The target is a type II toxin-antitoxin system PemK/MazF family toxin from Acidimicrobiia.

Target sequence: MPSRRDRGENQTWLSGQTAGRSRPRVGGRVHGADDHRGTLVTLTPSQGEIWWAEAEDKRRPVLVVTRSDAVPVLTWITVAPVTRTIRQIPTEVPLGTDHGLPDECVASFDNLQPIRRSFLTQRVGELRIEELDEVCRALRALADC

Starting minibinder: MLSRETREEAKRMILQLQFLTSPKPLTEEIKKELDELVEAFIKNGKFSFKELIKEAIKLFRKN

Here is the predicted structure of the unmutated complex.
């Protein structure tokens, strides 16, 4: 059954979108010049990358689910949170040290979340090329197709 | 406060999942159903983002 946390998540997401307009960038690295001497690097997340996501005083790794071509033009993107709770079900994508994480874990598509693109602060790693189809597989498993 | 921009942003985010089902353009009927689905998600808060994604994919399959 859907939990009260799921309903609260919807309200938090909408509230965060309104409140985030004047907030400093997550990660705190904001230089006033766009063309600095290599001190400002803007990274655009891509599908299949794992990033630290920082919101509301907490930080967790997430797998980027949104198509790479769409990410730069969307304010909100879809991510799958990374968790050490491994259930070995089709809606999980296995992750581990090969992906820049400290232990075996999964990206959980049963807990997909919308997130502001700007809350992705630091790239942790990425799926290998041969693993990129895992995103589509897990989405189809979530939708029973 | 829910603006038109918030609704359009949610719809654009969901449309990125259409590639899972069919390449053909959405019919006007499916577009209307998608608009209603997104509105219910934003206004009512009655189902999770995961459930919104699942319902959207079902709509794309009907197309």
């Amino acid at each position: 059954m859907p939990s009260r946390r799921d309903r609260g998540e919807n309200q938090t997401w909408l509230s965060g979108q309104t409140a985030g307009r004047s907030r400093p960038r997550v990660g705190g690295r904001v230089h006033g010049a766009d063309d600095h001497r290599g001190t400002l690097v803007t990274l655009t997340p891509s599908q299949g990358e794992i990033w630290w996501a920082e919101a509301e005083d907490k930080r967790r790794p997430v797998l980027v689910v949104t198509r790479s071509d769409a990410v730069p033009v969307l304010t909100w993107i879809t991510v799958a949170p990374v968790t050490r709770t491994i259930r070995q079900i089709p809606t999980e994508v296995p992750l581990g040290t090969d992906h820049g994480l400290p232990d075996e874990c999964v990206a959980s598509f049963d807990n997909l979340q919308p997130i502001r693109r700007s809350f992705l602060t630091q790239r942790v790693g990425e799926l290998r090329i041969e693993e990129l189809d895992e995103v589509c597989r897990a989405l189809r498993a979530l939708a029973d197709c | 406060m829910l603006s038109r921009e918030t609704r359009e942003e949610a719809k654009r985010m969901i449309l990125q999942l259409q590639f899972l089902t069919s390449p053909k353009p959405l019919t006007e009927e499916i577009k209307k159903e998608l608009d209603e689905l997104v509105e219910a998600f934003i206004k009512n808060g009655k189902f999770s983002f995961k459930e919104l994604i699942k319902e959207a994919i079902k709509l794309f399959r009907k197309n």

All structures and binding changes here are computational predictions, not experimental observations.

Under E9→I, the interface with the target is predicted to weaken. E9 sits in the binder's first helix and rests against W76 on a target strand. Isoleucine might seem a natural partner for that aromatic ring, but the variant has no reliable placement on the target, so there are no new contacts to explain the loss.

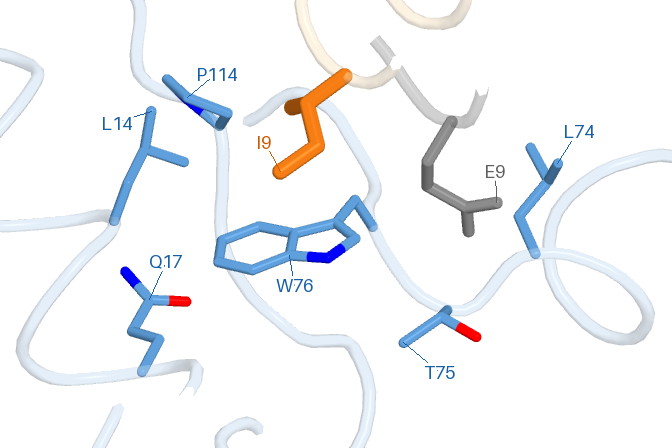
E9→I near target L74, W76 and P114, with the old side chain in gray, the new one in orange and target residues in blue. The close-ups each come from a single predicted structure, whose polar contacts are dashed; the text follows the consensus of the predictions, so the two can differ.

Next comes L17→M/L20→I/R61→V, and the result is a looser predicted binder than the running best, still the starting design. In the first helix, L17 grazes target L139 and L20 lies against C136 and L139; in the third, R61 reaches target C145. The variant's position is uncertain. The new shapes may fit this patch poorly, but no single edit can be blamed.

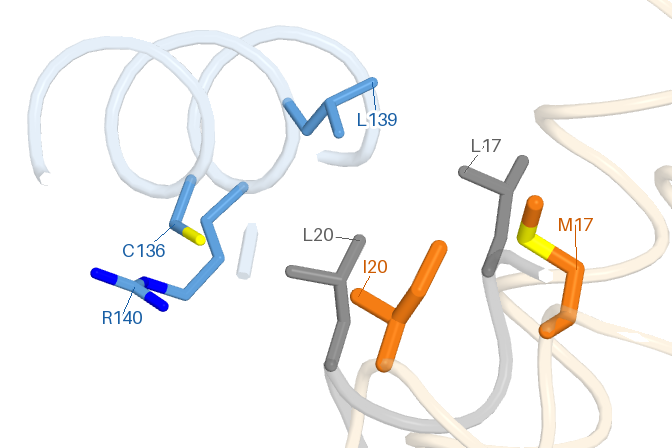
L17→M and L20→I beside target C136, L139 and R140, with the variant overlaid on the earlier pose.

K54→L seems to hurt predicted binding. The third-helix lysine leans on L142 in a target helix, probably through the carbon portion of its side chain. Leucine is greasier but shorter and branched, and with no dependable pose it is unclear which difference matters.

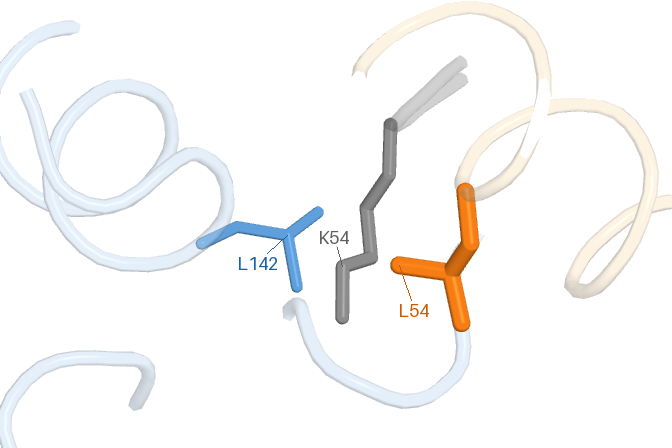
K54→L next to target L142.

The modelled interaction between the target and the E9→Y variant suffers badly. A large ring replaces the glutamate beside target W76, and no convincing complex emerges. Putting one aromatic residue near another does not guarantee stacking, and tyrosine may simply be too bulky here.

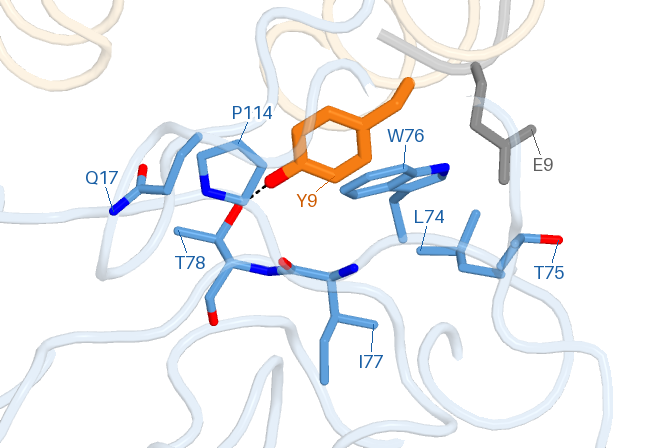
E9→Y among target L74, W76, T78 and P114.

If the binder acquires Q16→F, the complex is expected to be far less stable. Q16, in the first helix, hydrogen-bonds to target R67 and touches A70. Phenylalanine adds bulk and removes the amide's hydrogen bonding, which may be why the variant finds no clear seat on the target.

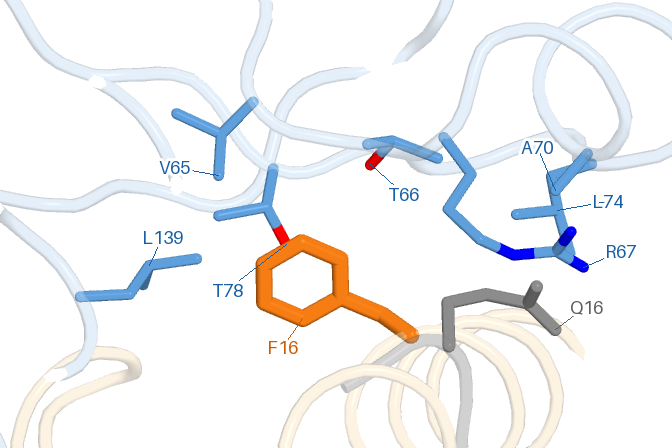
Q16→F near target T66, R67, A70 and L74, overlaid on the earlier pose.

The K46→R/F49→L/K54→R variant is predicted to associate less readily than the running best. The binder's loop residue K46 has no lasting target contact, but in the third helix F49 covers target T78, L112, Q113 and P114, and K54 meets target L142. Losing the broad phenyl ring is a plausible cause, though the edits come together and their new contacts cannot be trusted.

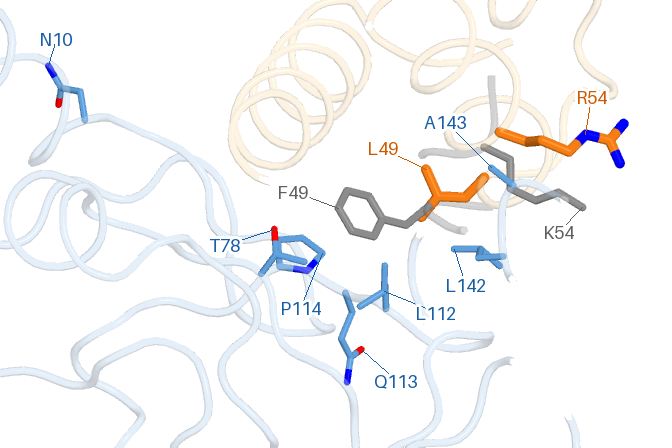
F49→L and K54→R with target T78, L112, Q113, P114 and L142.

With E9→K, the computed interface becomes weaker. The edit reverses the charge beside target W76. Lysine can interact favorably with the face of a tryptophan, but no well-defined complex appears to support that here, and the cause of the loss stays open.

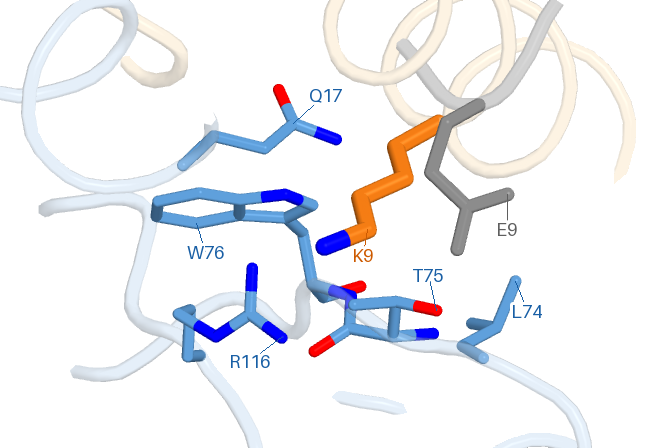
E9→K near target L74, W76 and R116, overlaid on the earlier pose.

The next variant is E9→Q/K46→R/I53→L, and it is predicted to bind more loosely than the running best. These are mild swaps: a neutral amide beside target W76, another positive residue in the binder's loop, and a shifted branch where the third helix meets target L112. Even so, the docking becomes uncertain, with no clear culprit. The starting design remains the running best.

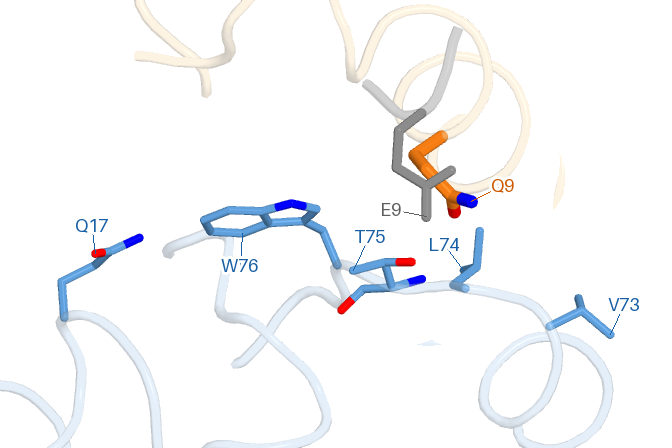
E9→Q beside target V73, L74, T75 and W76.

K11→R/F19→Q/K58→R appears to help predicted binding. In the first helix, F19 only lies against the target's loop residue R67, whereas Q19 keeps that contact and adds a hydrogen bond, for which its amide oxygen is well suited. Binder position 11 has no steady contact before or after, and R58 in the third helix just brushes target A143. The new bond is the likeliest contributor, though it is not tested alone. All three edits carry forward.

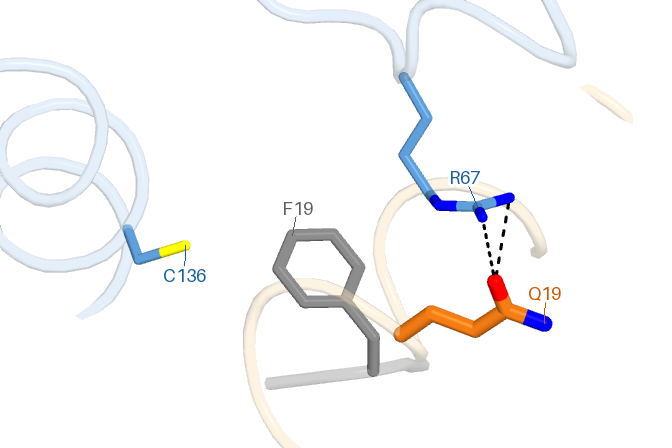
F19→Q with target R67 and C136.

The predicted interaction between the target and the K50→A variant benefits. This third-helix lysine touches target D110 and L142; alanine instead sits against the loop residues D110 and N111, while the binder's I53 picks up target L142. A small side chain probably lets the helix nestle against the target loop. A50 joins the running best.

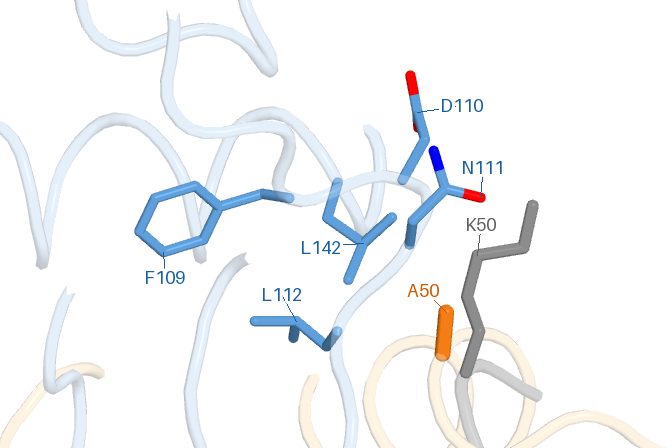
K50→A beside target D110, N111, L112 and L142.

Assuming the binder takes on L17→T/T21→L, the complex is expected to be more stable. L17 only skims target V65, T78 and L139, and T17 makes no steady contact. One helical turn along, T21's light touch on target L139 and R140 becomes proper packing of L21 against C136, L139 and R140. The leucine seems better placed here, even though binder L20 loses target L139 and binder I53 loses target L142. The edits are kept as a pair.

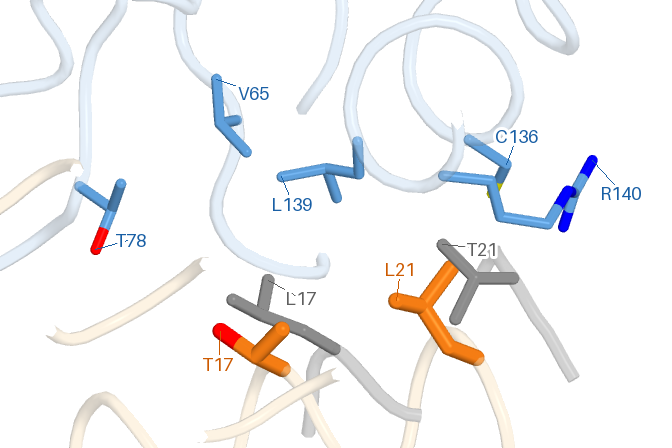
L17→T and T21→L with target V65, T78, C136, L139 and R140.

The S48→R/I53→F variant is modelled as associating far less readily than the running best. S48 is a binder loop residue with no regular partner, and I53 rests on target L112. Both edits add bulk, and the binder can no longer be placed with confidence. Crowding at target L112 is one possibility, but the new arginine could also be responsible.

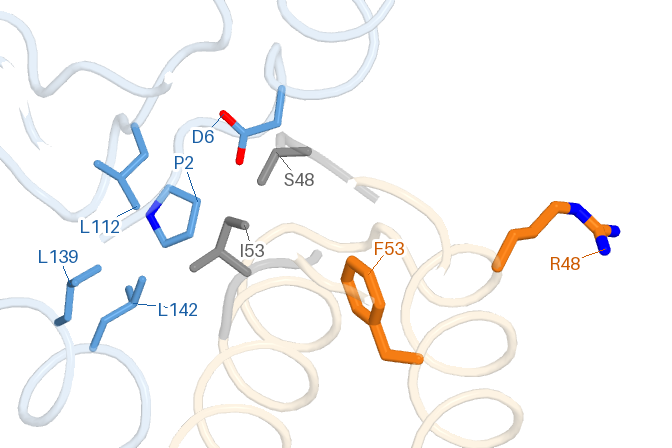
S48→R and I53→F near target D6, L112, L139 and L142, overlaid on the earlier pose.

Under R12→S, the interface is predicted to strengthen. The first-helix arginine lies against target L74, while serine only grazes target W76, and the binder shifts. Its E9 gains target P114, its M13 trades target W76 and I77 for L112 and Q113, and its Q16 loses the hydrogen bond to target R67. Removing a long side chain may free the helix to settle into a better position. S12 is carried forward.

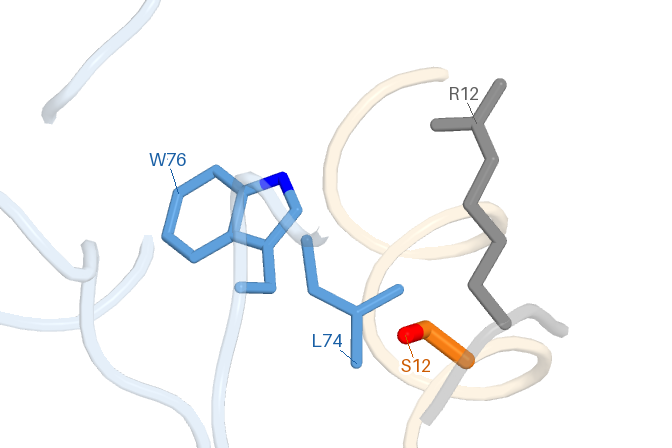
R12→S beside target L74 and W76.

Now Q16→E/F49→I is up, and it gives a much looser predicted binder than the running best. By this point Q16 hydrogen-bonds to target T66 and T78 and to the backbone of W76 and T78, while F49 lies on target Q113 and P114. Glutamate cannot donate hydrogen bonds as glutamine does and brings a charge into a close-fitting site, and isoleucine gives up the ring. Either could explain why no credible pose remains.

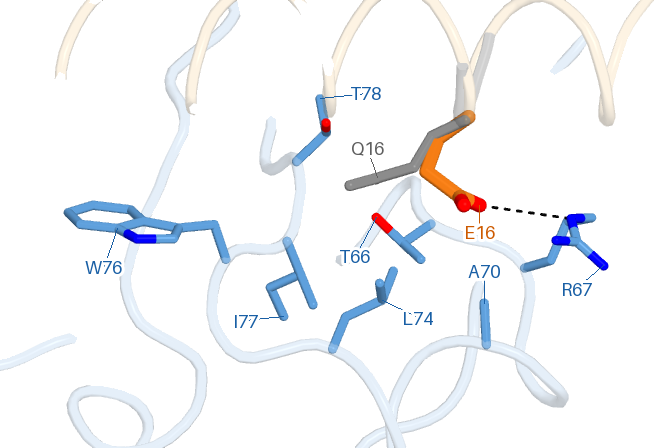
Q16→E among target T66, L74, W76 and T78.

L20→A looks very damaging to predicted binding. Leucine presses on target C136, whereas alanine scarcely reaches C136 and L139. The binder moves, and although its E5 gains a salt bridge with target R23, its Q19 loses the hydrogen bond to target R67. The leucine's bulk probably both fills space and helps hold its neighbor in position.

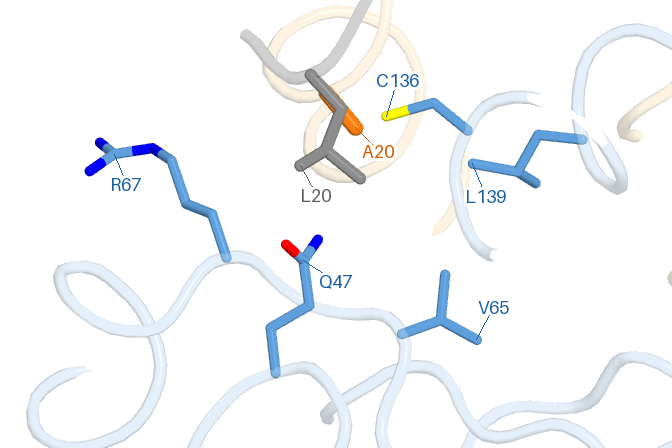
L20→A near target V65, R67, C136 and L139.

The computed interaction between the target and the S3→P variant is essentially unaffected. Position 3 lies at the start of the binder's first helix, where proline is usually tolerated, and neither residue keeps contact with the target. The pose shifts without a clear gain, so S3 stays.

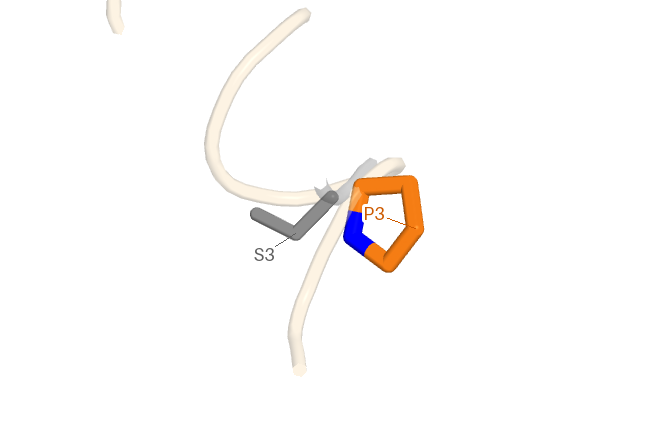
S3→P, with no target residue close enough to draw.

Should the binder acquire Q16→W, the complex is predicted to be much less stable. Glutamine's hydrogen bonds around target T66, W76 and T78 give way to tryptophan packing against target Q47, R67, C136 and L139. The binder shifts, gaining contacts through S3, E5 and T6, but its E9 leaves target P114 and its M13 leaves target L112 and Q113. The new contacts apparently cannot make up for the polar network and the seating that goes with it.

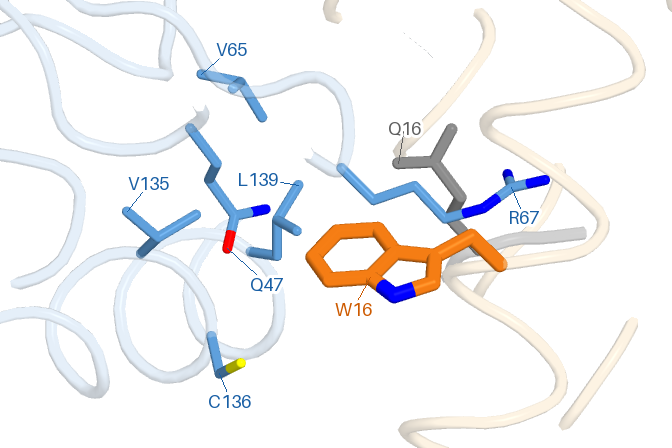
Q16→W with target Q47, R67, C136 and L139, the old binder overlaid on the new pose.

The E9→I variant, now built on the running best, is predicted to associate more readily than its parent. Isoleucine touches the same target residues as glutamate, W76 and P114, and plausibly suits their nonpolar rings better. As the pose adjusts, binder A50 packs against target N111 and L112 and forms a backbone-to-backbone hydrogen bond with L112, while binder F49 lets go of target Q113. The same edit hurts in the starting design, where position 9 does not pack against P114, so the intervening edits may have created its opportunity. I9 is kept.

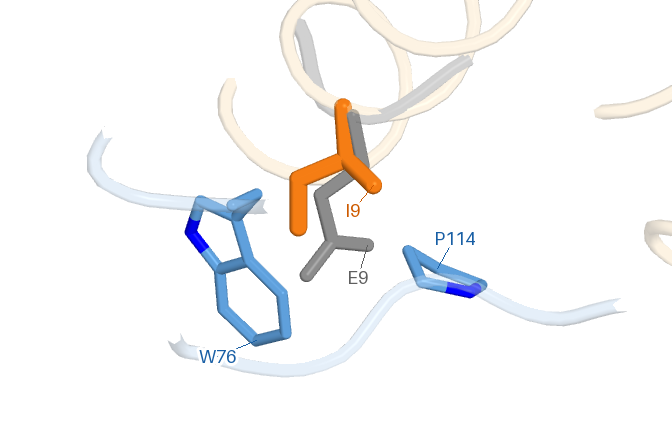
E9→I beside target W76 and P114, the old binder overlaid on the new pose.

Under R11→Y, the predicted interface becomes neither clearly stronger nor weaker. The pose moves, but neither side chain at this first-helix position holds a target contact, which likely explains the indifference. R11 stays.

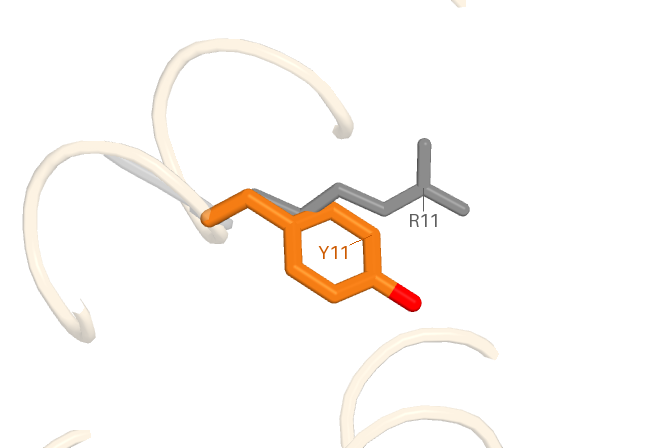
R11→Y with the old binder overlaid on the new pose and no target residue near enough to draw.

The overall best design carries E9→I/K11→R/R12→S/L17→T/F19→Q/T21→L/K50→A/K58→R. It is predicted to bind far better than the starting design, and its interface is modelled with confidence.

Final sequence: MLSRETREIARSMILQTQQLLSPKPLTEEIKKELDELVEAFIKNGKFSFAELIKEAIRLFRKN

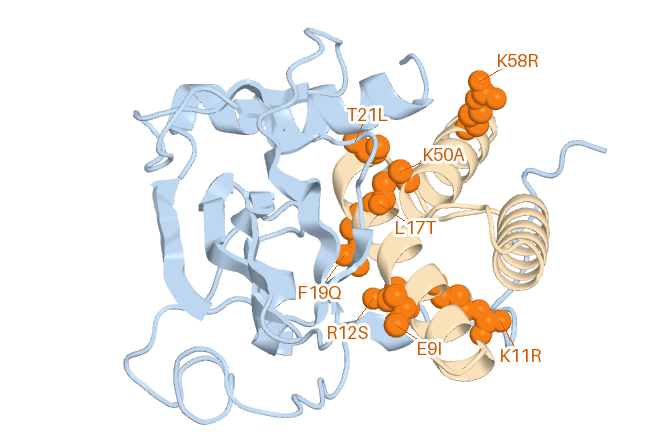
The whole final complex, with the target in pale blue, the binder in pale orange and the side chains that differ from the start as orange spheres.

Against this target, the predictions favor a pair of polar anchors surrounded by nonpolar packing. Binder Q16 hydrogen-bonds to target T66 and T78 and the strand backbone at W76 and T78, and binder Q19 hydrogen-bonds to target R67. On one side, binder I9 covers target W76 and P114, binder M13 spans target T78 and L112 through P114, and binder E5 forms a salt bridge with target R116. On the other, leucines suit binder positions 20 and 21, the first meeting target V65 and R67 and the second target C136, L139 and R140.

Along the binder's third helix, the predictions favor a small residue at 50, whose backbone can then pair with target L112. Its neighbors F49 and I53 rest on target P114 and on L112 and L142, respectively. Every variant that replaces either fares worse, though always alongside other edits. Binder K54, I57 and R61 extend the contact over target L142, A143 and C145.

The predictions argue against aromatic residues at binder position 16, trimming L20 to alanine and, at least in the starting design, leucine at 54 or tyrosine or lysine at 9. They prefer serine to arginine at 12 and are indifferent to the swaps tried alone at 3 and 11. Isoleucine at 9 is favored only in the later setting, so an edit that fails early can be worth another try once the binder has moved.